Interviewer: What surface does this minibinder cover on its target, the ribosomal-protein-alanine acetyltransferase from Gloeobacter?

Target: MEPGYLQAVDPADEESFAVLSRLLAVALPGHWTETMLRSDIVQPASHYYLAWAKTGEAVGFGGFWLIEDEAHLVVLAVEPACRQRGVGTALLWGLLQWAREQGARRMTLEVRADNEAALALYRRFGFVELGRRPGYYGEVDGLVLWTPRIDGPDYAGQLQQWAAGWRRP

Starting binder: SVRSQLKRGMRFFLEFRATGGFENKDAVNALIDYIKSVDLSKVKDPKKKEEFKLMKDFIILYAEYGKENPEAMKQ

Predicted structure:
Amino acid sequence: MEPGYLQAVDPADEESFAVLSRLLAVALPGHWTETMLRSDIVQPASHYYLAWAKTGEAVGFGGFWLIEDEAHLVVLAVEPACRQRGVGTALLWGLLQWAREQGARRMTLEVRADNEAALALYRRFGFVELGRRPGYYGEVDGLVLWTPRIDGPDYAGQLQQWAAGWRRP
Amino acid sequence: SVRSQLKRGMRFFLEFRATGGFENKDAVNALIDYIKSVDLSKVKDPKKKEEFKLMKDFIILYAEYGKENPEAMKQ
């Protein structure tokens, strides 16, 4: 799709919260209650972007918690009809840039071993498997992935190559 | 410091998610007790105090939910 823009989530904006809540329910059903989502977006460790298409609709969101110098990606949700169109790439690109600006040295996440689309995306950004929990998701293993150091010029150059024309704040 | 105590609470969440620790109700209750004991009265800056309160409230809410719904925490 044509590049859109990323917007830092404003917890005081009830329209933005309604969009987030709807996207969460559609993209990751049963993940969190609205009360938990609201409590997360207002607490100071959280960093959330909404992704907006050029045409004006919300197409995804993602967020991380900054704990010391580690960014922990806690959600990356893309509208199902917009999957495989670069929204996940744009969100991850923007969140990595933001994490670097906040002093993060690495990013980490957990993902189902059978989520081939997510794994392909994460590998493109330099995530590598450093941990595995057999059967964490029942019949499916849970993988723990980490970036290399993201706070240096080598990773900054790689991020610039992965830019997809999306605007961020 | 209050900030360090609350960030440690967030790190326990990540460890619980990674290890299935929300199924261990005693461990989750210990985390809740630890976070409830964090004393905000020494924080003089009212904006910082509100931020720490929001973080404290989130940790308690998330831990209580995870204790009763450990399977939901895996996503």
């Amino acid at each position: 799709m044509e590049p859109g823009y990323l917007q830092a989530v404003d917890p005081a904006d009830e329209e933005s919260f309604a969009v987030l809540s709807r996207l969460l329910a559609v993209a990751l059903p049963g993940h969190w209650t609205e009360t938990m989502l609201r409590s997360d977006i207002v607490q100071p460790a959280s960093h959330y972007y909404l992704a907006w298409a050029k045409t004006g609709e919300a197409v995804g969101f993602g967020g991380f918690w900054l704990i010391e110098d580690e960014a922990h990606l806690v959600v990356l949700a893309v509208e199902p009809a917009c999957r495989q169109r670069g929204v996940g790439t744009a969100l991850l690109w923007g969140l990595l840039q933001w994490a670097r600006e906040q002093g993060a040295r690495r990013m980490t996440l957990e993902v189902r071993a059978d989520n081939e689309a997510a794994l392909a995306l994460y590998r493109r950004f330099g995530f590598v498997e450093l941990g595995r929990r057999p059967g964490y998701y029942g019949e499916v293993d849970g993988l723990v992935l980490w970036t290399p150091r993201i706070d240096g010029p080598d990773y900054a150059g790689q991020l610039q190559q992965w830019a997809a024309g999306w605007r961020r704040p | 410091s209050v900030r360090s105590q609350l960030k440690r609470g967030m790190r326990f969440f990540l460890e619980f998610r990674a290890t299935g620790g929300f199924e261990n109700k005693d461990a989750v209750n210990a985390l809740i007790d630890y976070i409830k004991s964090v004393d905000l009265s020494k924080v003089k800056d009212p904006k910082k105090k509100e931020e720490f309160k929001l973080m404290k409230d989130f940790i308690i809410l998330y831990a209580e939910y995870g204790k009763e719904n450990p399977e939901a925490m895996k996503q």

Designer: Binder helix 1 lies across the target strands bearing W65, I67 and H72. Helix 3 covers the target's stretch from W32 to P44, and helix 4 meets its loop residues Y136 and Y137. Every structure and binding effect here is a computational prediction, not a measurement. Each variant changes the parent sequence, meaning the best binder so far.

Interviewer: Binder M10 rests on target W65 and I67, while R17 pairs with target E110 and hydrogen-bonds through its backbone to Y136. Is M10->L/R17->Y predicted to bind more strongly?

Designer: No, it appears to bind far more weakly, with no reliable placement. Losing the salt bridge may matter, but the two changes aren't separated here.

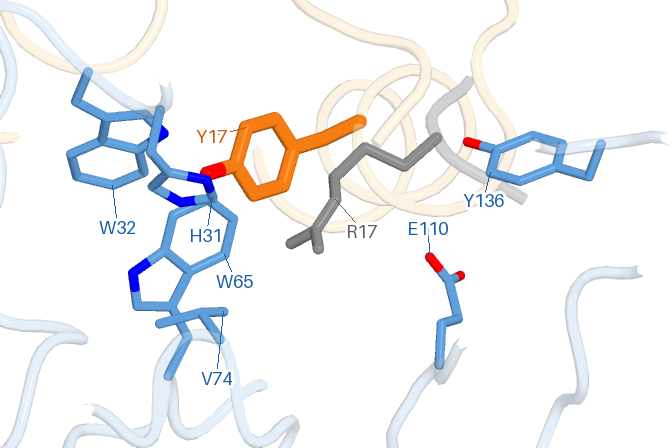
R17->Y overlaid on the parent's pose, with the old side chain gray, the new one orange, and target H31, W32, W65, V74, E110 and Y136 blue. Only one of the repeated predictions is pictured each time, with dashes for its possible hydrogen bonds; only those that persist from model to model count as bonds in the text.

Interviewer: Binder T19 grazes target R133, and Q75 grazes target H31. Does T19->D/Q75->T enhance binding?

Designer: No, predicted binding is essentially unaltered. D19 forms a salt bridge with R133, and T75 still skims H31. Binder K74 loses a backbone hydrogen bond to target Y137, perhaps offsetting the gain.

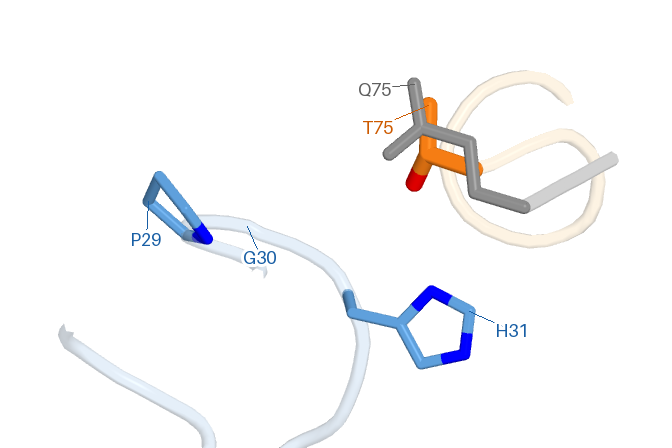
Q75->T beside target P29, G30 and H31.

Interviewer: Binder E51 brushes target P44, while K74 lies against and hydrogen-bonds with target Y136 and Y137. With E51->V/K74->L, would the complex be more or less stable?

Designer: Far less stable in the prediction, which finds no convincing pose. Leucine cannot make lysine's side-chain hydrogen bond, which may contribute.

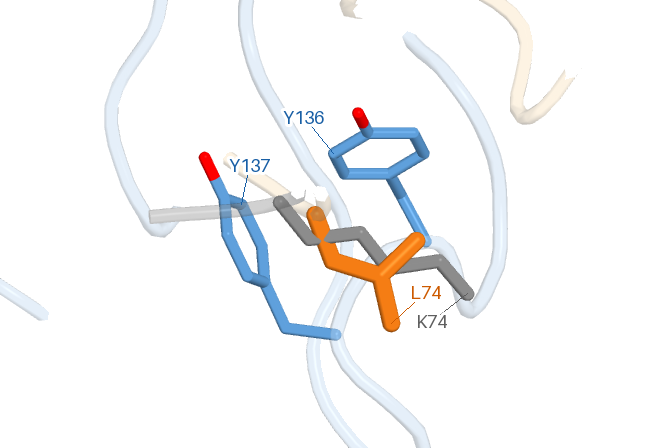
K74->L overlaid on the parent's pose, with target Y136 and Y137.

Interviewer: I need a binder at least as good as the parent sequence. Its T19 only skims target R133, and its A63 has no consistent contact. Does T19->I/A63->L clear that bar?

Designer: No, it is predicted to fall short. I19 meets target Y136 and G142, and the binder shifts. Salt bridges form to target E68 and E70, but binder L14 leaves target W65 and H72, and binder R17 loses its bond to Y136, apparently a poor trade.

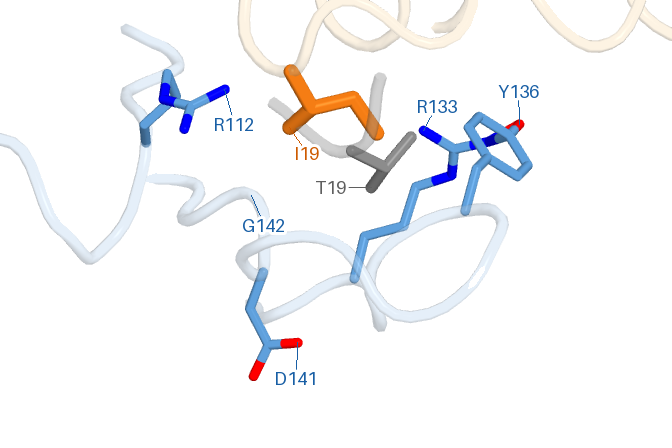
T19->I near target R133, Y136 and G142, with the old binder overlaid on the new pose.

Interviewer: Binder L14 sits against target W65 and H72, and M55 against target P44. Sort L14->A/M55->Q: stronger binder, weaker binder or no change?

Designer: Stronger binder, as predicted, so it becomes the parent sequence. A14 keeps H72, while Q55 keeps P44 and hydrogen-bonds to target Q43. Binder R17 now reaches target W65 and V74, possibly using room the leucine vacates. Binder R11 gains a salt bridge to target E68, though K74 loses its backbone bond to target Y137. Either change could explain the improvement.

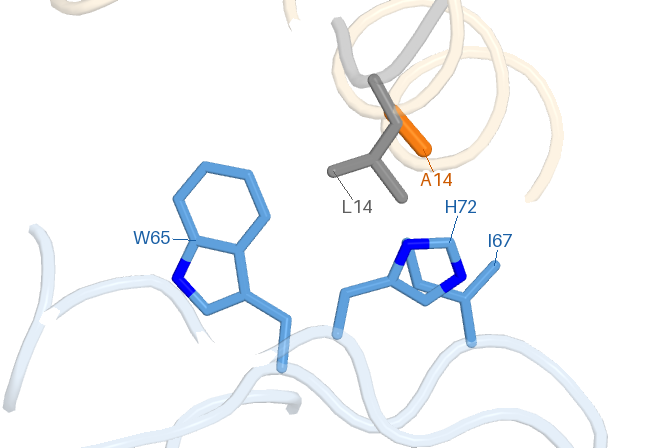
L14->A beside target W65, I67 and H72.

Interviewer: Binder R11 touches target I67 and pairs with E68 and E70, while L61 covers target T35 and M36. Is R11->K/L61->G predicted to bind more strongly?

Designer: No, it appears far weaker and has no dependable pose. Lysine keeps the charge, so I suspect glycine, which removes packing and tends to destabilize helices.

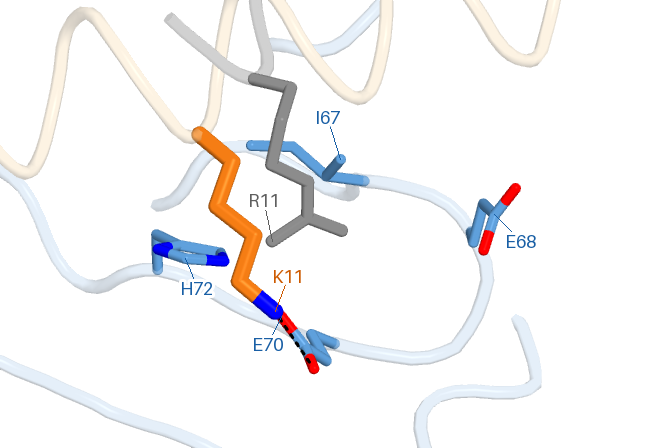
R11->K with target I67, E68, E70 and H72.

Interviewer: Binder F13 and F58 both contact target W65, and F58 also meets target S39, D40 and Q43. Does F13->Y/F58->Y enhance binding?

Designer: No, it sharply reduces predicted binding, leaving the placement uncertain. An added hydroxyl may be hard to accommodate at the closely surrounded position 58, though either tyrosine could be responsible.

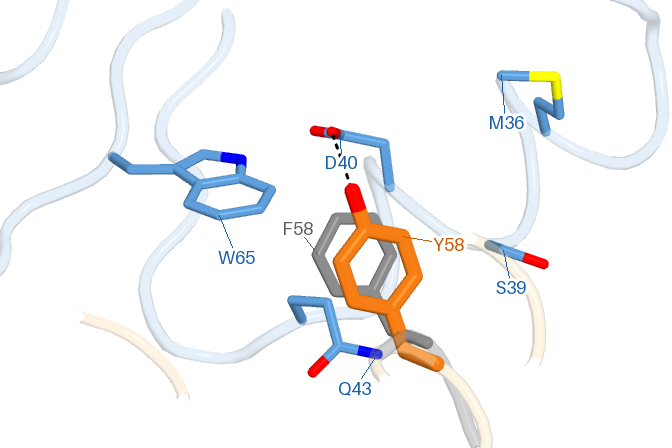
F58->Y among target M36, S39, D40, Q43 and W65.

Interviewer: Binder F13 leans on target W65, and D57 hardly reaches target S39. Would F13->L/D57->N make the complex more or less stable?

Designer: More stable, as modelled, and both changes carry forward into the parent sequence. L13 still meets W65, N57 still skims S39, and binder R11 loses its salt bridge to target E68. These contacts don't explain the gain.

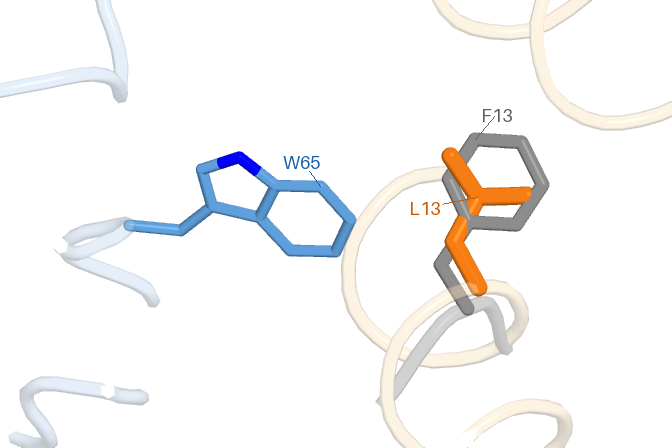
F13->L against target W65.

Interviewer: Binder K7 grazes target I67 and E68, and A18 rests on target E110. Is K7->M/A18->I at least as good as the parent sequence?

Designer: Yes, it is predicted to match it, but ties aren't carried forward. M7 packs against I67, and I18 keeps E110. Binder R11 regains target E68, while binder A72 loses its backbone bond to target H31. The extra hydrophobic bulk seems to buy little.

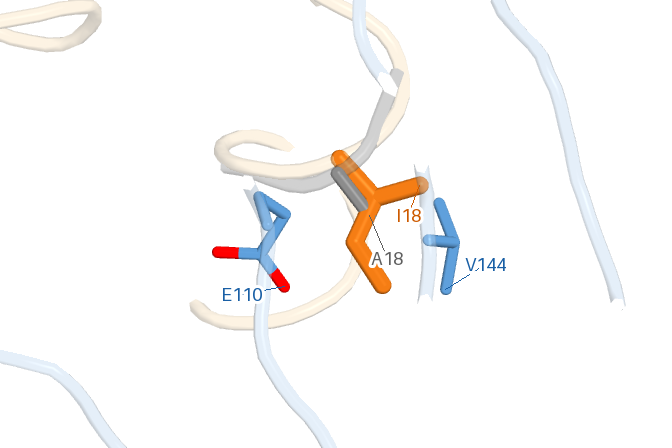
A18->I near target E110 and V144.

Interviewer: Binder M10 covers target W65 and I67, and Y62 covers target W32, M36 and W65. Is M10->Y/Y62->F stronger, weaker or no change?

Designer: Weaker, by prediction. F62 keeps the same partners, and Y10 adds target A45 and Q43, hydrogen-bonding to the latter. However, binder Q55 loses its own bond to Q43, among other losses, suggesting that the ring competes for that spot.

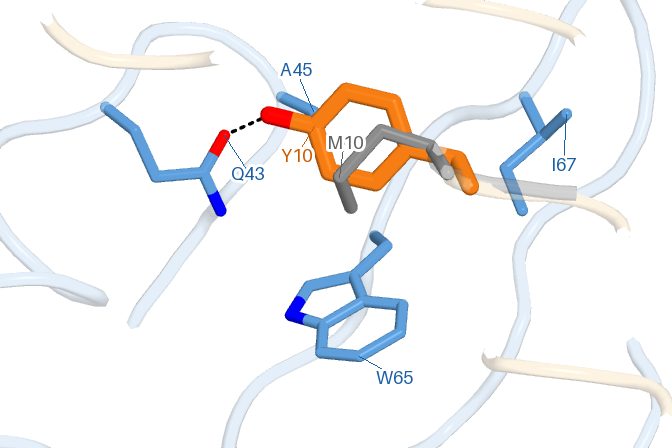
M10->Y beside target Q43, A45, W65 and I67.

Interviewer: Binder L54 touches target V42, and L61 touches target T35 and M36. Is L54->Y/L61->Q predicted to bind more strongly?

Designer: No, it appears to bind more weakly. Y54 keeps V42, while Q61 exchanges its packing for a hydrogen bond to target S39. That bond may not repay the lost nonpolar contact.

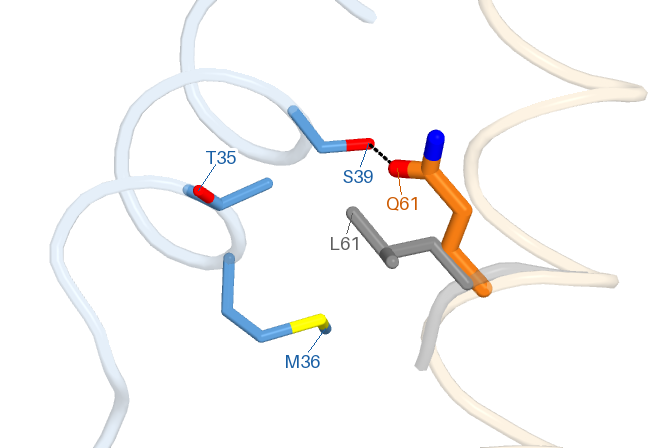
L61->Q with target T35, M36 and S39.

Interviewer: Binder M10 lies on target W65 and I67. Binder Y65 contacts target T33 and M36 and hydrogen-bonds to H31's backbone. Does M10->L/Y65->F enhance binding?

Designer: No, computed binding is about the same. L10 keeps both partners, F65 keeps only M36, and binder A72 also loses its bond to H31. Those bonds look dispensable, and the tolerated leucine points to R17->Y as the likelier cause of the earlier collapse.

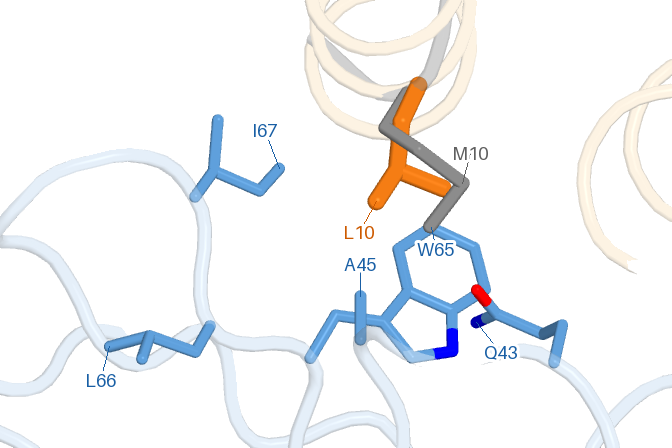
M10->L near target Q43, A45, W65 and I67.

Interviewer: Again binder M10 meets target W65 and I67, and L54 meets target V42. Would M10->F/L54->D give a more or less stable complex?

Designer: Less stable, the prediction says. F10 adds target Q43 and A45, and D54 touches V42 and Q43. As with tyrosine at 10, binder Q55 loses its hydrogen bond to Q43. Placing a charge against nonpolar V42 may also cost something.

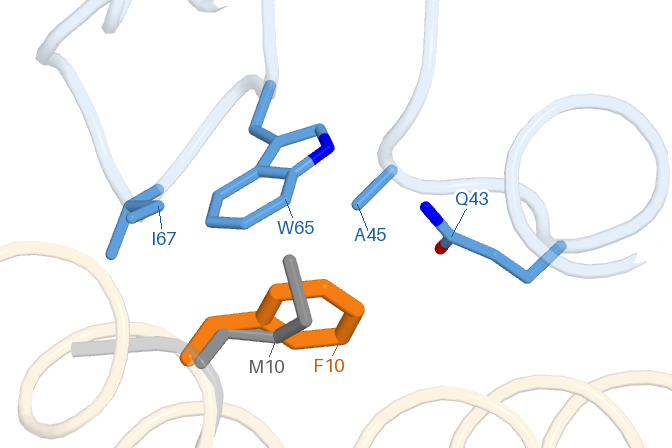
M10->F among target Q43, A45, W65 and I67.

Interviewer: Binder F58 nestles among target S39, D40, Q43 and W65, with L61 on target T35 and M36. Does F58->W/L61->P at least equal the parent sequence?

Designer: No, it is expected to fall far short. W58 keeps those partners and adds hydrogen bonds to S39, but P61 makes no lasting contact. Proline lacks the backbone hydrogen a helix uses, so it plausibly disrupts helix 3.

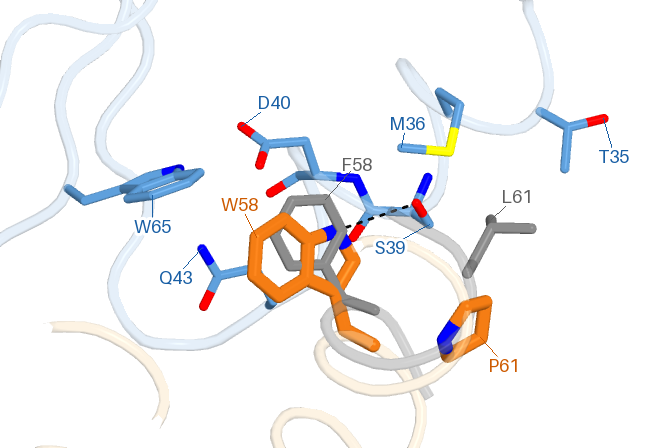
F58->W/L61->P with target T35, M36, S39, D40, Q43 and W65.

Interviewer: Binder E51 skims target P44, and L54 rests on target V42. Where does E51->N/L54->I belong: stronger, weaker or no change?

Designer: No predicted change. N51 stays marginal, and I54 keeps V42 while adding target Q43. One aliphatic side chain seems to substitute for the other.

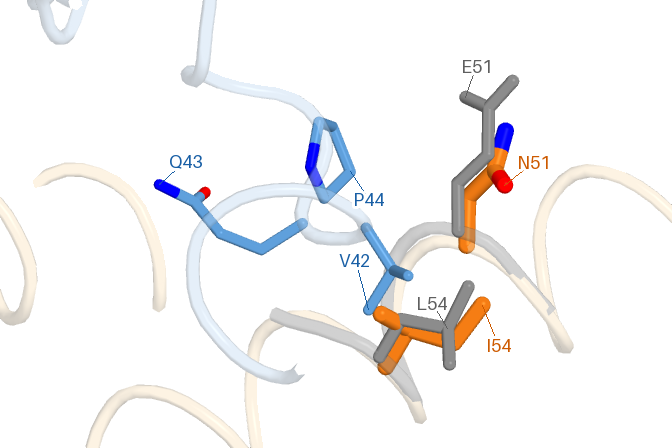
E51->N/L54->I beside target V42, Q43 and P44.

Interviewer: Binder Q55 bonds to target Q43 and touches P44. Binder K74 lies along target Y136 and Y137, bonding to Y136's backbone. Is Q55->R/K74->S predicted to bind more strongly?

Designer: No, it appears far weaker. R55 keeps only P44, while S74 touches Y137 and makes a backbone bond to target H31. Both original hydrogen bonds disappear, a likely cost. Both variants replacing K74 fare badly, although neither isolates it.

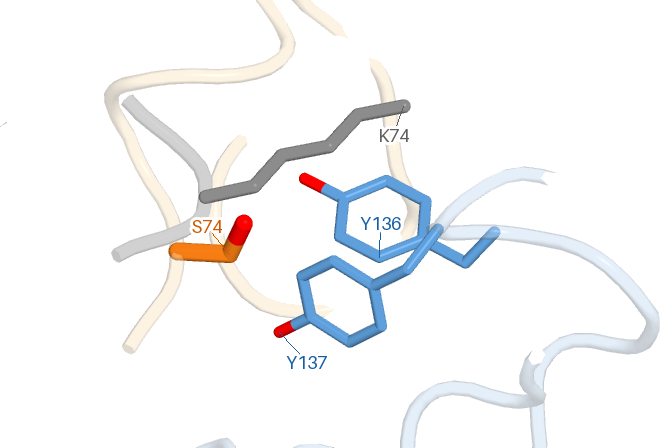
K74->S beside target Y136 and Y137.

Interviewer: Binder A14 touches target H72, and L54 touches target V42. Does A14->K/L54->N enhance binding?

Designer: No, it reduces predicted binding. Both contacts persist and K14 pairs with target E110, but binder R17 and A72 lose hydrogen bonds to target V74 and H31, respectively. Lysine may crowd R17, or polar asparagine may suit V42 poorly.

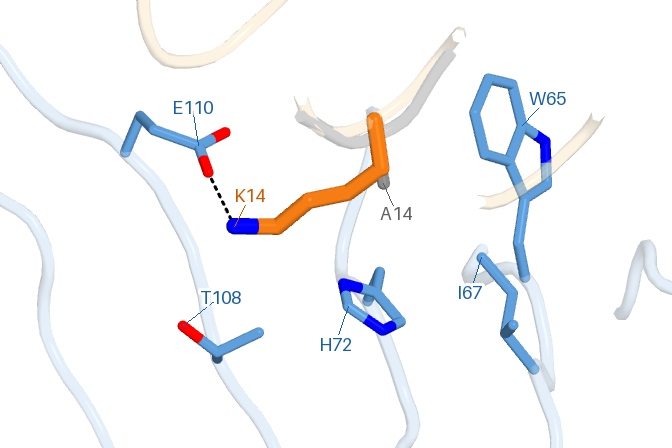
A14->K near target W65, H72 and E110.

Interviewer: Binder R11 lies on target I67 and pairs with E70, and Q75 now rests against target H31. Does R11->I/Q75->N meet the parent sequence's standard?

Designer: Yes, it matches it in the prediction. I11 keeps I67 without the salt bridge, and N75 makes only glancing contacts. The charge at 11 therefore seems optional.

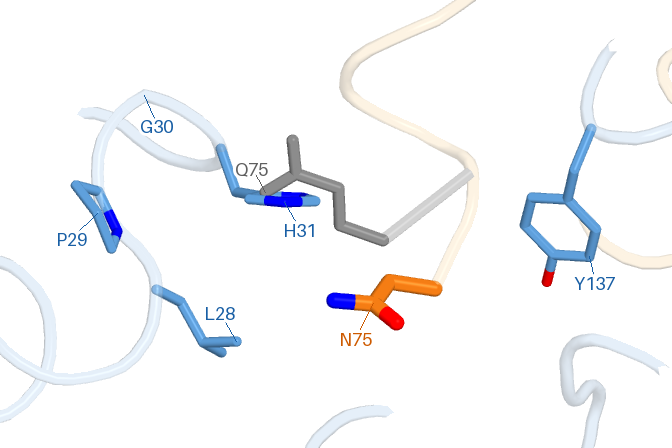
Q75->N near target L28, P29, G30, H31 and Y137.

Interviewer: Which design comes out best overall?

Designer: The one carrying F13->L/L14->A/M55->Q/D57->N. It is predicted to bind far better than the start, with a confidently modelled interface.

Final binder: SVRSQLKRGMRFLAEFRATGGFENKDAVNALIDYIKSVDLSKVKDPKKKEEFKLQKNFIILYAEYGKENPEAMKQ

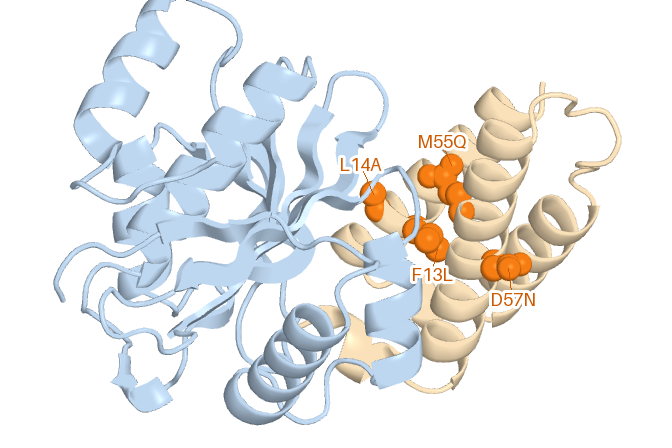
The final complex, with the target pale blue, the binder pale orange and the changed side chains as orange spheres.

Interviewer: What does this target want from a binder?

Designer: The predictions favor surrounding target W65 with hydrophobic binder residues: methionine or leucine at 10, leucine at 13, phenylalanine at 58 and tyrosine at 62. Along the target's helix, they favor binder L61 and leucine or isoleucine at 54. The preferred polar contacts are binder R17 to target E110, with a small A14 nearby, binder Q55 to target Q43, and binder K74 to target Y136.

The predictions disfavor variants with aromatic rings at 10, polar residues at 54, glycine, proline or glutamine at 61, or replacements for R17, F58 or K74. Because the changes come in pairs, each single-position preference remains an inference.